A nanobody against a Sporomusaceae hydrogenase 2 maturation protease

The target, hydrogenase 2 maturation protease: MNKITVLGIGNILLGDEGIGVRVIQELQRAYQFPQNVQILDGGTLGLELVGSLYDTDKLLIVDAVLGRQTPGTIYEFDNDTIKAYFKNKVSLHELGIQDVLAALEVLDKPVKEMIIFGVQPACIELDLELSPLISEQVTPIISRIISTLRSWHIEVYSSNDLQECI

The starting nanobody: EVQLVESGGGLVQAGGSLRLSCAASGSTSNTRYMGWYRQAPGKQRVVVASIDTGGNTLYSNSVKGRFTISRDNAKNTVYLQMNSLKPEDTAVYYCWLINYPLTKYWGQGTQVTVSS

Here is the predicted structure of the unmutated complex.
């Protein structure tokens, strides 16, 4: 069975740079996933991510991206366009996601399929909260994540949907 | 549960120094970040400084070069050394702590007053 990882990355101390982590936390709170799906808070850590992504077949990333569109814009990148994602990342962490993916290749465990949802930030300053504009994008991003997981044949249930089935 | 107890506030003349301390107790084994924010009367809260478990620090531009955050992991204590204090640094200073995954805790605050 394919192992799927949904990864949020970013610095939650820098306002909208933390959007990836914020989305992951809300996703994990509001939904139920099968055992082959890992919801992972990547923060800004590099080396620990190699172990966490070991044996991942499909990787879905949420991150902040400066792609020249208005704040709140959601970008999508895949294996064919991933170089544009790396070029437009908001910040480079000390050991970034690109280095982690390269390490997995050296270990002969490359991720086979990747999708990245990038979010154009409004404000990247020392702040423990998302800007109001970017906070409004959490739900739309989660909808895209759920749609992608379902296209990979993953059953996903919200906690509310489970309650209503009773 | 985490409890945060701040100390070290007070009145100081411009150009002076103060050192704030914040002792954390309770469920702190999963601490992700610690730091300080401040709130002046009638103003919004602003984050002043943060530190992670590896010792990496971030500062607001208004205090960079004047304030230093540090931590003692054995005591679960974070410090804020405030040098070259200015009247605009007058505020209530709050300690905060974030546990994994993103559970936030706040202290009760300590007053810092800088007289001209």
């Amino acid at each position: 069975m394919n192992k799927i990882t949904v990864l949020g990355i970013g610095n939650i101390l820098l306002g909208d740079e933390g959007i990836g982590v914020r989305v992951i936390q809300e996703l994990q709170r509001a939904y139920q996933f099968p055992q082959n799906v890992q919801i992972l808070d990547g923060g800004t850590l590099g080396l620990e991510l190699v172990g966490s992504l070991y044996d991942t077949d499909k990787l879905l990333i949420v991150d902040a991206v400066l792609g020249r569109q208005t704040p709140g814009t959601i970008y999508e990148f895949d294996n064919d366009t991933i170089k544009a994602y790396f070029k437009n990342k908001v910040s480079l962490h000390e050991l970034g996601i690109q280095d982690v993916l390269a390490a997995l290749e050296v270990l002969d465990k490359p991720v086979k399929e990747m999708i990245i949802f990038g979010v154009q930030p409004a404000c990247i300053e020392l702040d423990l909260e998302l800007s109001p504009l970017i906070s409004e994008q959490v739900t739309p991003i989660i909808s895209r994540i759920i749609s992608t997981l379902r296209s990979w044949h993953i059953e996903v249930y919200s906690s509310n949907d489970l309650q209503e089935c009773i | 549960e985490v409890q945060l107890v701040e100390s070290g506030g007070g009145l100081v003349q411009a150009g002076g120094s103060l050192r704030l301390s914040c002792a954390a107790s309770g469920s702190t084994s999963n601490t992700r970040y610690m730091g300080w924010y401040r709130q002046a009367p009638g103003k919004q809260r602003v984050v002043v400084a943060s530190i992670d478990t590896g010792g990496n620090t971030l500062y607001s531009n208004s205090v960079k070069g004047r304030f230093t955050i540090s931590r003692d992991n054995a005591k679960n204590t974070v410090y804020l050394q405030m040098n070259s204090l200015k009247p605009e640094d007058t505020a209530v200073y709050y300690c905060w702590l974030i546990n994994y995954p993103l559970t936030k805790y706040w202290g009760q605050g300590t007053q810092v007053t800088v007289s001209s």

The site centred on a hydrophobic patch formed by the target's loop residues Ile12, Leu13, Leu14, Leu126 and Leu128. Around it lay helical Val21, Arg22 and Gln25, Asp41 on a strand, and further loop residues including Asn11 and Glu129. Numbering here is sequential along each chain and follows no antibody scheme. All structures and outcomes were computed, and none was checked by experiment. Each design was built on, and compared with, the best so far, called the incumbent.

Ser50Phe/Ile98Thr ranked far worse than the starting nanobody. In CDR2, Ser50 had only grazed target Leu13 and Leu126, while Ile98 in CDR3 had rested against target Ile12. The design had no reliable pose, so any explanation is an inference: a large ring may have crowded the patch, and threonine offered less hydrophobic surface.

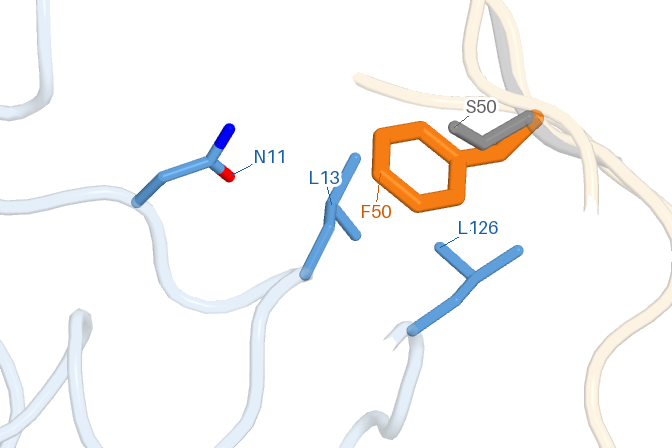
Ser50Phe is laid onto the earlier pose, with the old side chain gray, the new one orange, and target Asn11, Leu13 and Leu126 blue. These views use one predicted model apiece and draw its polar contacts as dashes; only those that persist from model to model count as bonds in the text.

With Arg32Lys/Leu102Thr, predicted affinity decreased sharply. Arg32 in CDR1 had formed a salt bridge with target Asp41, and Leu102 in CDR3 had lain against target Ile12, Val21 and Gln25. No dependable complex emerged. Lysine kept the charge but may have lacked arginine's reach, while the smaller, polar threonine probably covered less of the target.

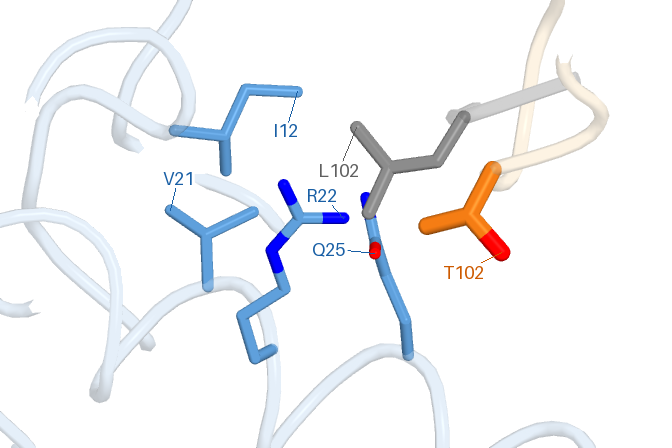
Leu102Thr is shown with target Ile12, Val21, Arg22 and Gln25.

Tyr33Arg/Tyr59Asp made the modelled interaction much weaker. Tyr33 in CDR1 had covered target Ile12 and Leu13, whereas Tyr59 in CDR2 had only brushed target Leu126. The nanobody could no longer be placed with confidence, plausibly because charges near nonpolar side chains lose water without gaining a partner.

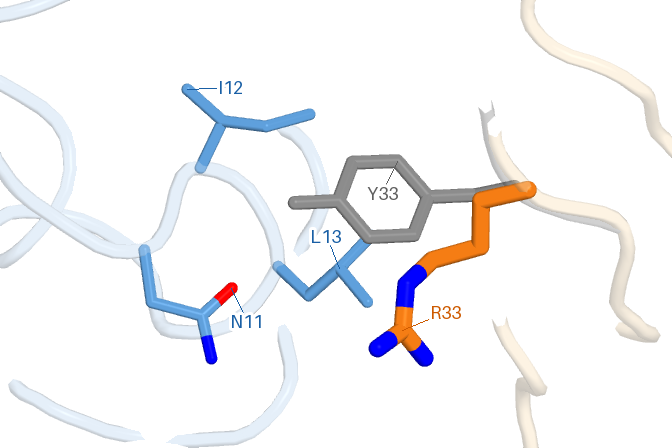
Tyr33Arg is overlaid on the earlier pose beside target Asn11, Ile12 and Leu13.

The predicted effect of Leu58Met/Ile98Leu was strongly negative. Leu58 in CDR2 had nestled among target Leu13, Leu14 and Leu126, and the binder's Ile98 had met target Ile12. Both replacements were hydrophobic, yet the pose became uncertain, suggesting that length or branching mattered at one or both positions.

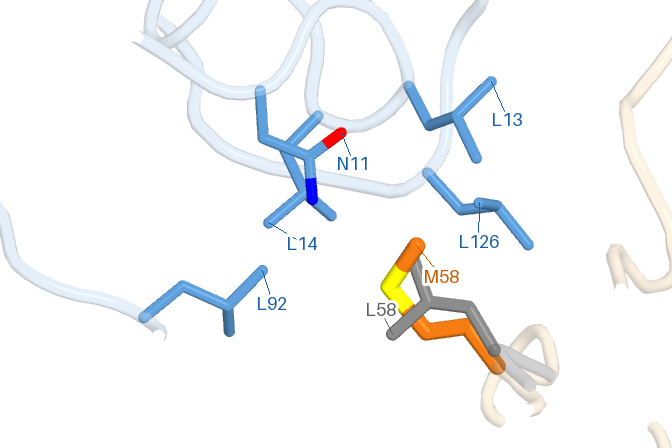
Leu58Met appears among target Leu13, Leu14, Leu92 and Leu126.

Arg32Lys/Tyr33Leu ranked far below the incumbent. These CDR1 neighbours had supplied the salt bridge to target Asp41 and the cover over target Ile12 and Leu13. With no trustworthy pose, the blame could not be divided, though a branched leucine may have been a poor substitute for a flat ring.

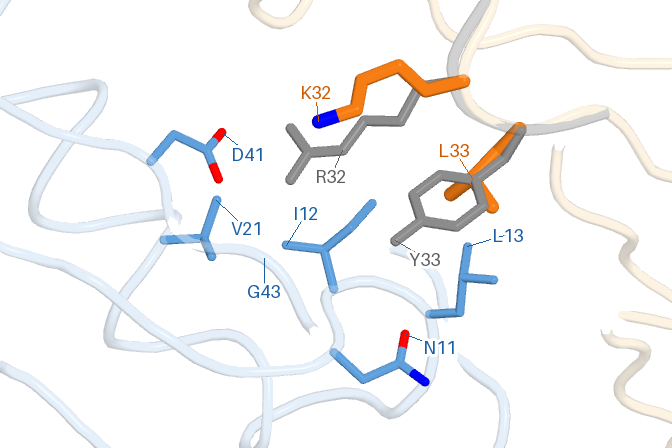
Arg32Lys/Tyr33Leu is laid onto the earlier pose with target Ile12, Leu13 and Asp41.

For Arg32Lys/Ser50Phe, the modelled interaction got much weaker. The binder's Arg32 had paired with target Asp41, and its Ser50 had sat at the edge of target Leu13 and Leu126. The new arrangement was unresolved. Both edits had already appeared in poor designs, and either could have been responsible.

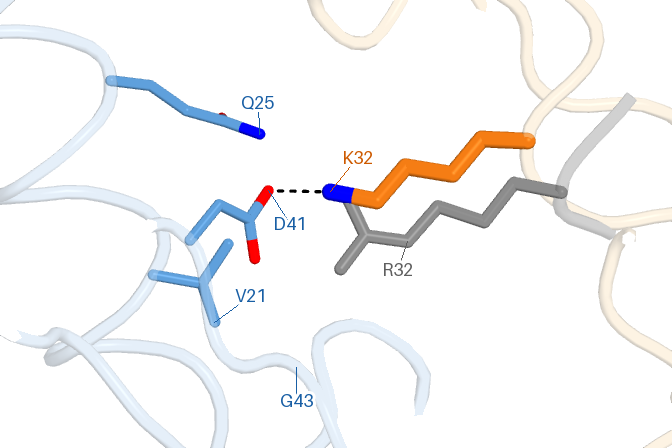
Arg32Lys is shown with target Val21, Gln25, Asp41 and Gly43.

Tyr33Asn/Pro101Ser ranked better and became the incumbent. Asn33 kept contact with target Leu13 but gave up Ile12, and Ser101 in CDR3 only skimmed target Gln25, where proline had packed. Elsewhere, the binder's Arg32 now leaned on target Ile12, and its Tyr100 gained a backbone hydrogen bond to target Gln25, while its Lys104 lost a hydrogen bond to the backbone of target Leu128. Proline restricts backbone geometry, so its removal may have let CDR3 settle into the new bond, although neither edit was tested alone.

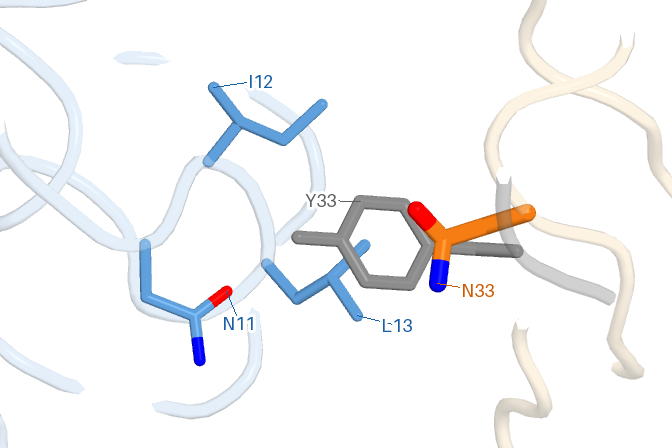
Tyr33Asn appears beside target Asn11, Ile12 and Leu13.

Adding Arg32Lys/Tyr100Leu to this incumbent decreased predicted affinity greatly. Arg32 had engaged both Ile12 and Asp41 of the target, and Tyr100 in CDR3 had made the backbone bond to target Gln25. No convincing pose remained. A backbone bond need not depend on the side chain, which cast some suspicion on the lysine without clearing the leucine.

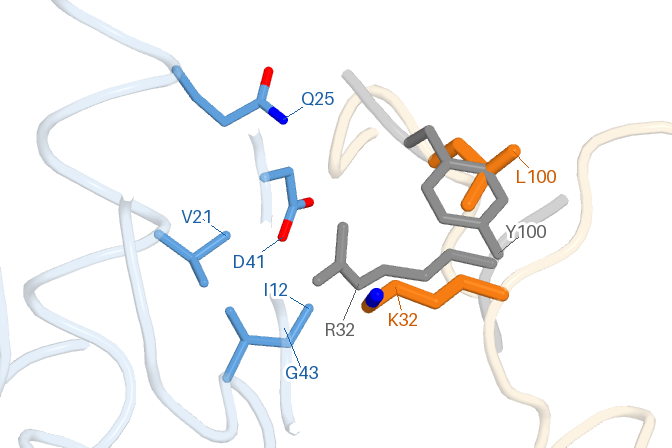
Arg32Lys/Tyr100Leu is shown with target Ile12, Gln25 and Asp41.

Asn33Met/Trp96Gln had a large negative predicted effect. The binder's Asn33 had touched target Leu13, and Trp96 in CDR3 had spanned target Leu13 and Leu128. The design found no reliable placement. Losing a broad aromatic surface between the target's loops was a plausible cause, though methionine may have contributed.

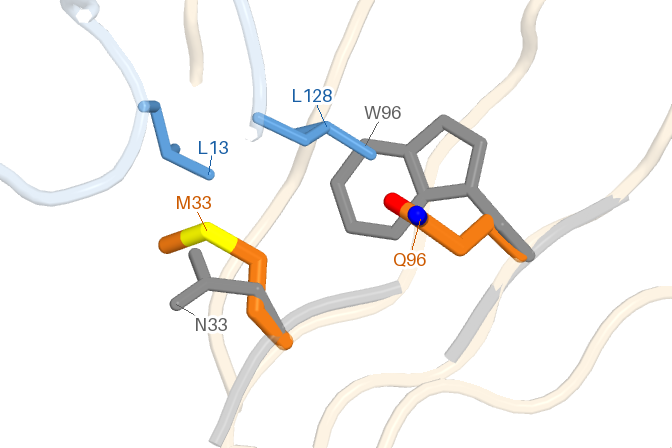
Asn33Met/Trp96Gln is overlaid on the earlier pose with target Leu13 and Leu128.

Arg32Gln/Leu102Tyr ranked much worse. In the incumbent, Arg32 had contacted target Ile12 and Asp41, and Leu102 had lain along target Arg22 and Gln25. The new contacts could not be established, but neutral glutamine cannot form a salt bridge, and tyrosine may have been too bulky beside the helix.

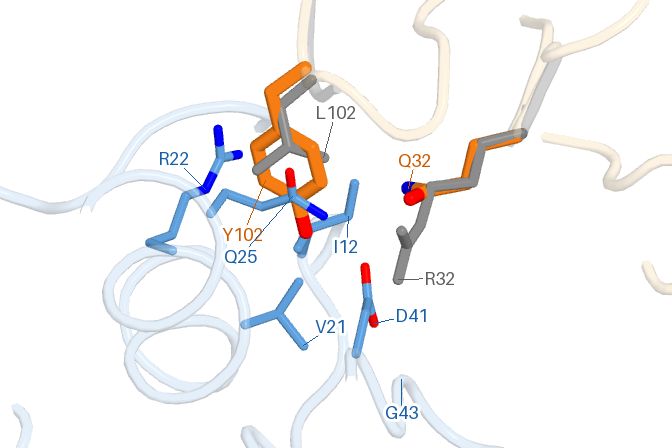
Arg32Gln/Leu102Tyr is laid onto the earlier pose near target Ile12, Arg22, Gln25 and Asp41.

Predicted affinity fell steeply with Leu58Arg/Tyr100Ile. The binder's Arg58 still met target Leu14 and Leu126 but lost the leucine's contact with Leu13, while Ile100 preserved the backbone hydrogen bond to target Gln25. The contacts therefore pointed toward position 58, where a charge now sat among leucines, without excluding a cost from isoleucine.

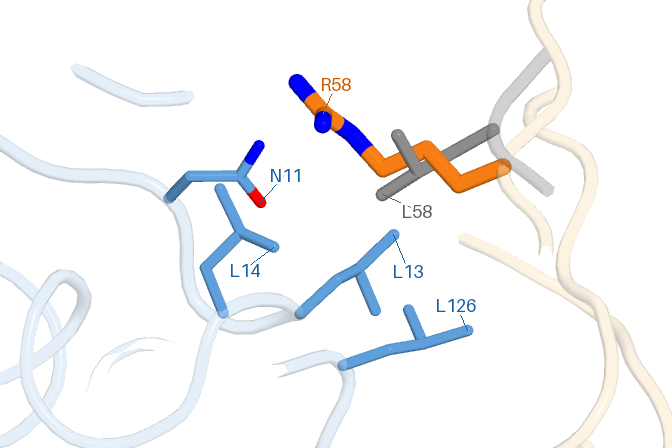
Leu58Arg appears with target Asn11, Leu13, Leu14 and Leu126.

Ser50Tyr/Leu102Ile left the modelled interaction far weaker. The binder's Ser50 had made only glancing contact with target Leu13, and its Leu102 had rested on target Arg22 and Gln25. The pose was too uncertain to read. A ring may again have lacked room at position 50, or isoleucine's branch near the backbone may have suited the helix poorly.

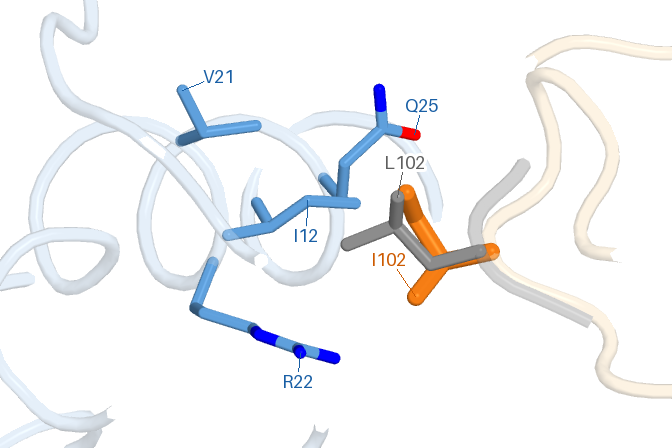
Leu102Ile is overlaid on the earlier pose with target Ile12, Val21, Arg22 and Gln25.

For Asn33Tyr/Ser50His, the predicted effect was strongly negative. The binder's Asn33 had pressed on target Leu13, which Ser50 had just reached, and no credible pose survived their replacement. Since tyrosine at 33 had been accommodated in the starting nanobody, histidine was the likelier problem.

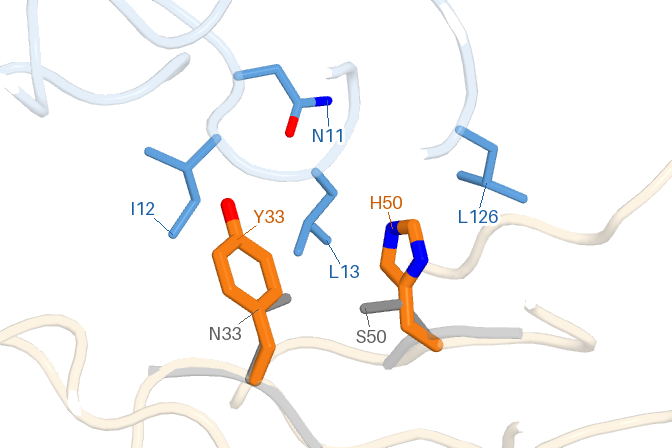
Asn33Tyr/Ser50His is shown with target Asn11, Ile12, Leu13 and Leu126.

With Asn33Tyr/Gly54Asp, predicted affinity increased, and this design became the incumbent, still carrying Ser101. The restored Tyr33 covered target Ile12 as well as Leu13, while the binder's Arg32 gave up its contact with Ile12. The ring may have shielded those nonpolar residues better than asparagine. Position 54 in CDR2 had no lasting contact as either glycine or aspartate, so the contacts did not explain any contribution from it. The result also deepened the suspicion of His50 in the preceding design.

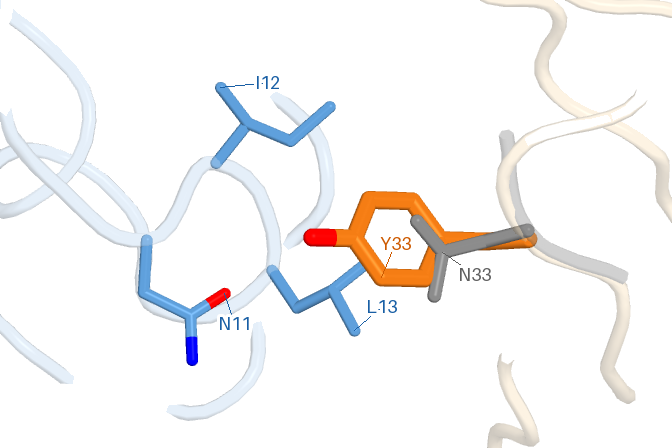
Asn33Tyr appears beside target Asn11, Ile12 and Leu13.

Leu58Tyr/Tyr59Met ranked far worse than the new incumbent. The binder's Tyr58 gained a hydrogen bond to target Asn11 and stayed on Leu13, but lost Leu14 and Leu126. Met59, like the tyrosine before it, scarcely reached target Leu126. The added polar bond apparently did not repay the lost hydrophobic packing.

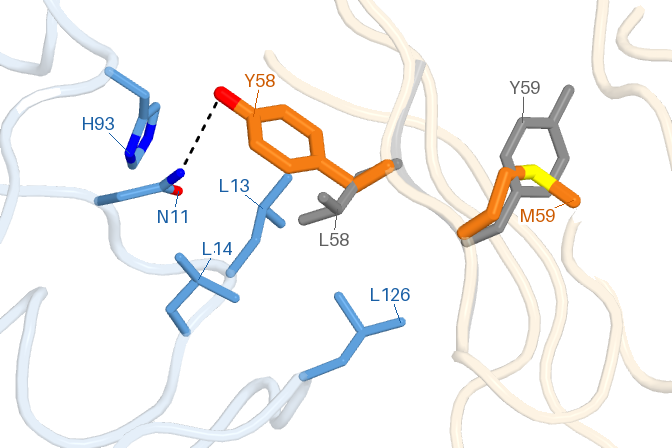
Leu58Tyr/Tyr59Met is shown with target Asn11, Leu13, Leu14 and Leu126.

The best design overall was the one produced by Asn33Tyr/Gly54Asp: EVQLVESGGGLVQAGGSLRLSCAASGSTSNTRYMGWYRQAPGKQRVVVASIDTDGNTLYSNSVKGRFTISRDNAKNTVYLQMNSLKPEDTAVYYCWLINYSLTKYWGQGTQVTVSS

Because position 33 had returned to tyrosine, it differed from the start only by Gly54Asp/Pro101Ser. It ranked far better than the start, and its interface was predicted with confidence.

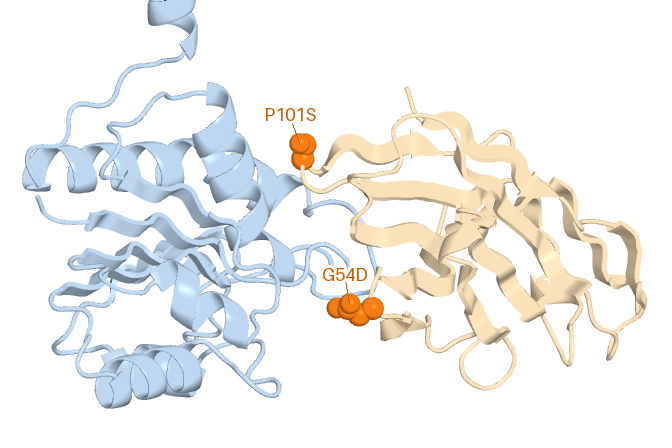
The whole final complex shows the target in pale blue and the binder in pale orange, with the Gly54Asp/Pro101Ser side chains as orange spheres.

The predictions favored a binder that covered the target's hydrophobic loops with closely fitting nonpolar and aromatic side chains. The binder's Tyr33 lay on target Ile12 and Leu13, its Leu58 on Leu13, Leu14 and Leu126, its Trp96 on Leu13 and Leu128, and its Ile98 on Ile12 and Leu128. Framework Tyr37 and Val47 added cover over target Leu128. Around that core, the binder's Arg32 and Lys104 offered positive charges to target Asp41 and Glu129 respectively, while its Leu102 and Tyr100 backbone met the helix at target Gln25. Serine at 101 and aspartate at 54 were favored together, and asparagine was tolerated at 33.

Since edits always came in pairs, the cautions were inferences. The predictions favored keeping arginine at 32, even over lysine, keeping position 50 small and free of rings, and avoiding polar or differently shaped replacements for the binder's Leu58, Trp96, Ile98 and Leu102.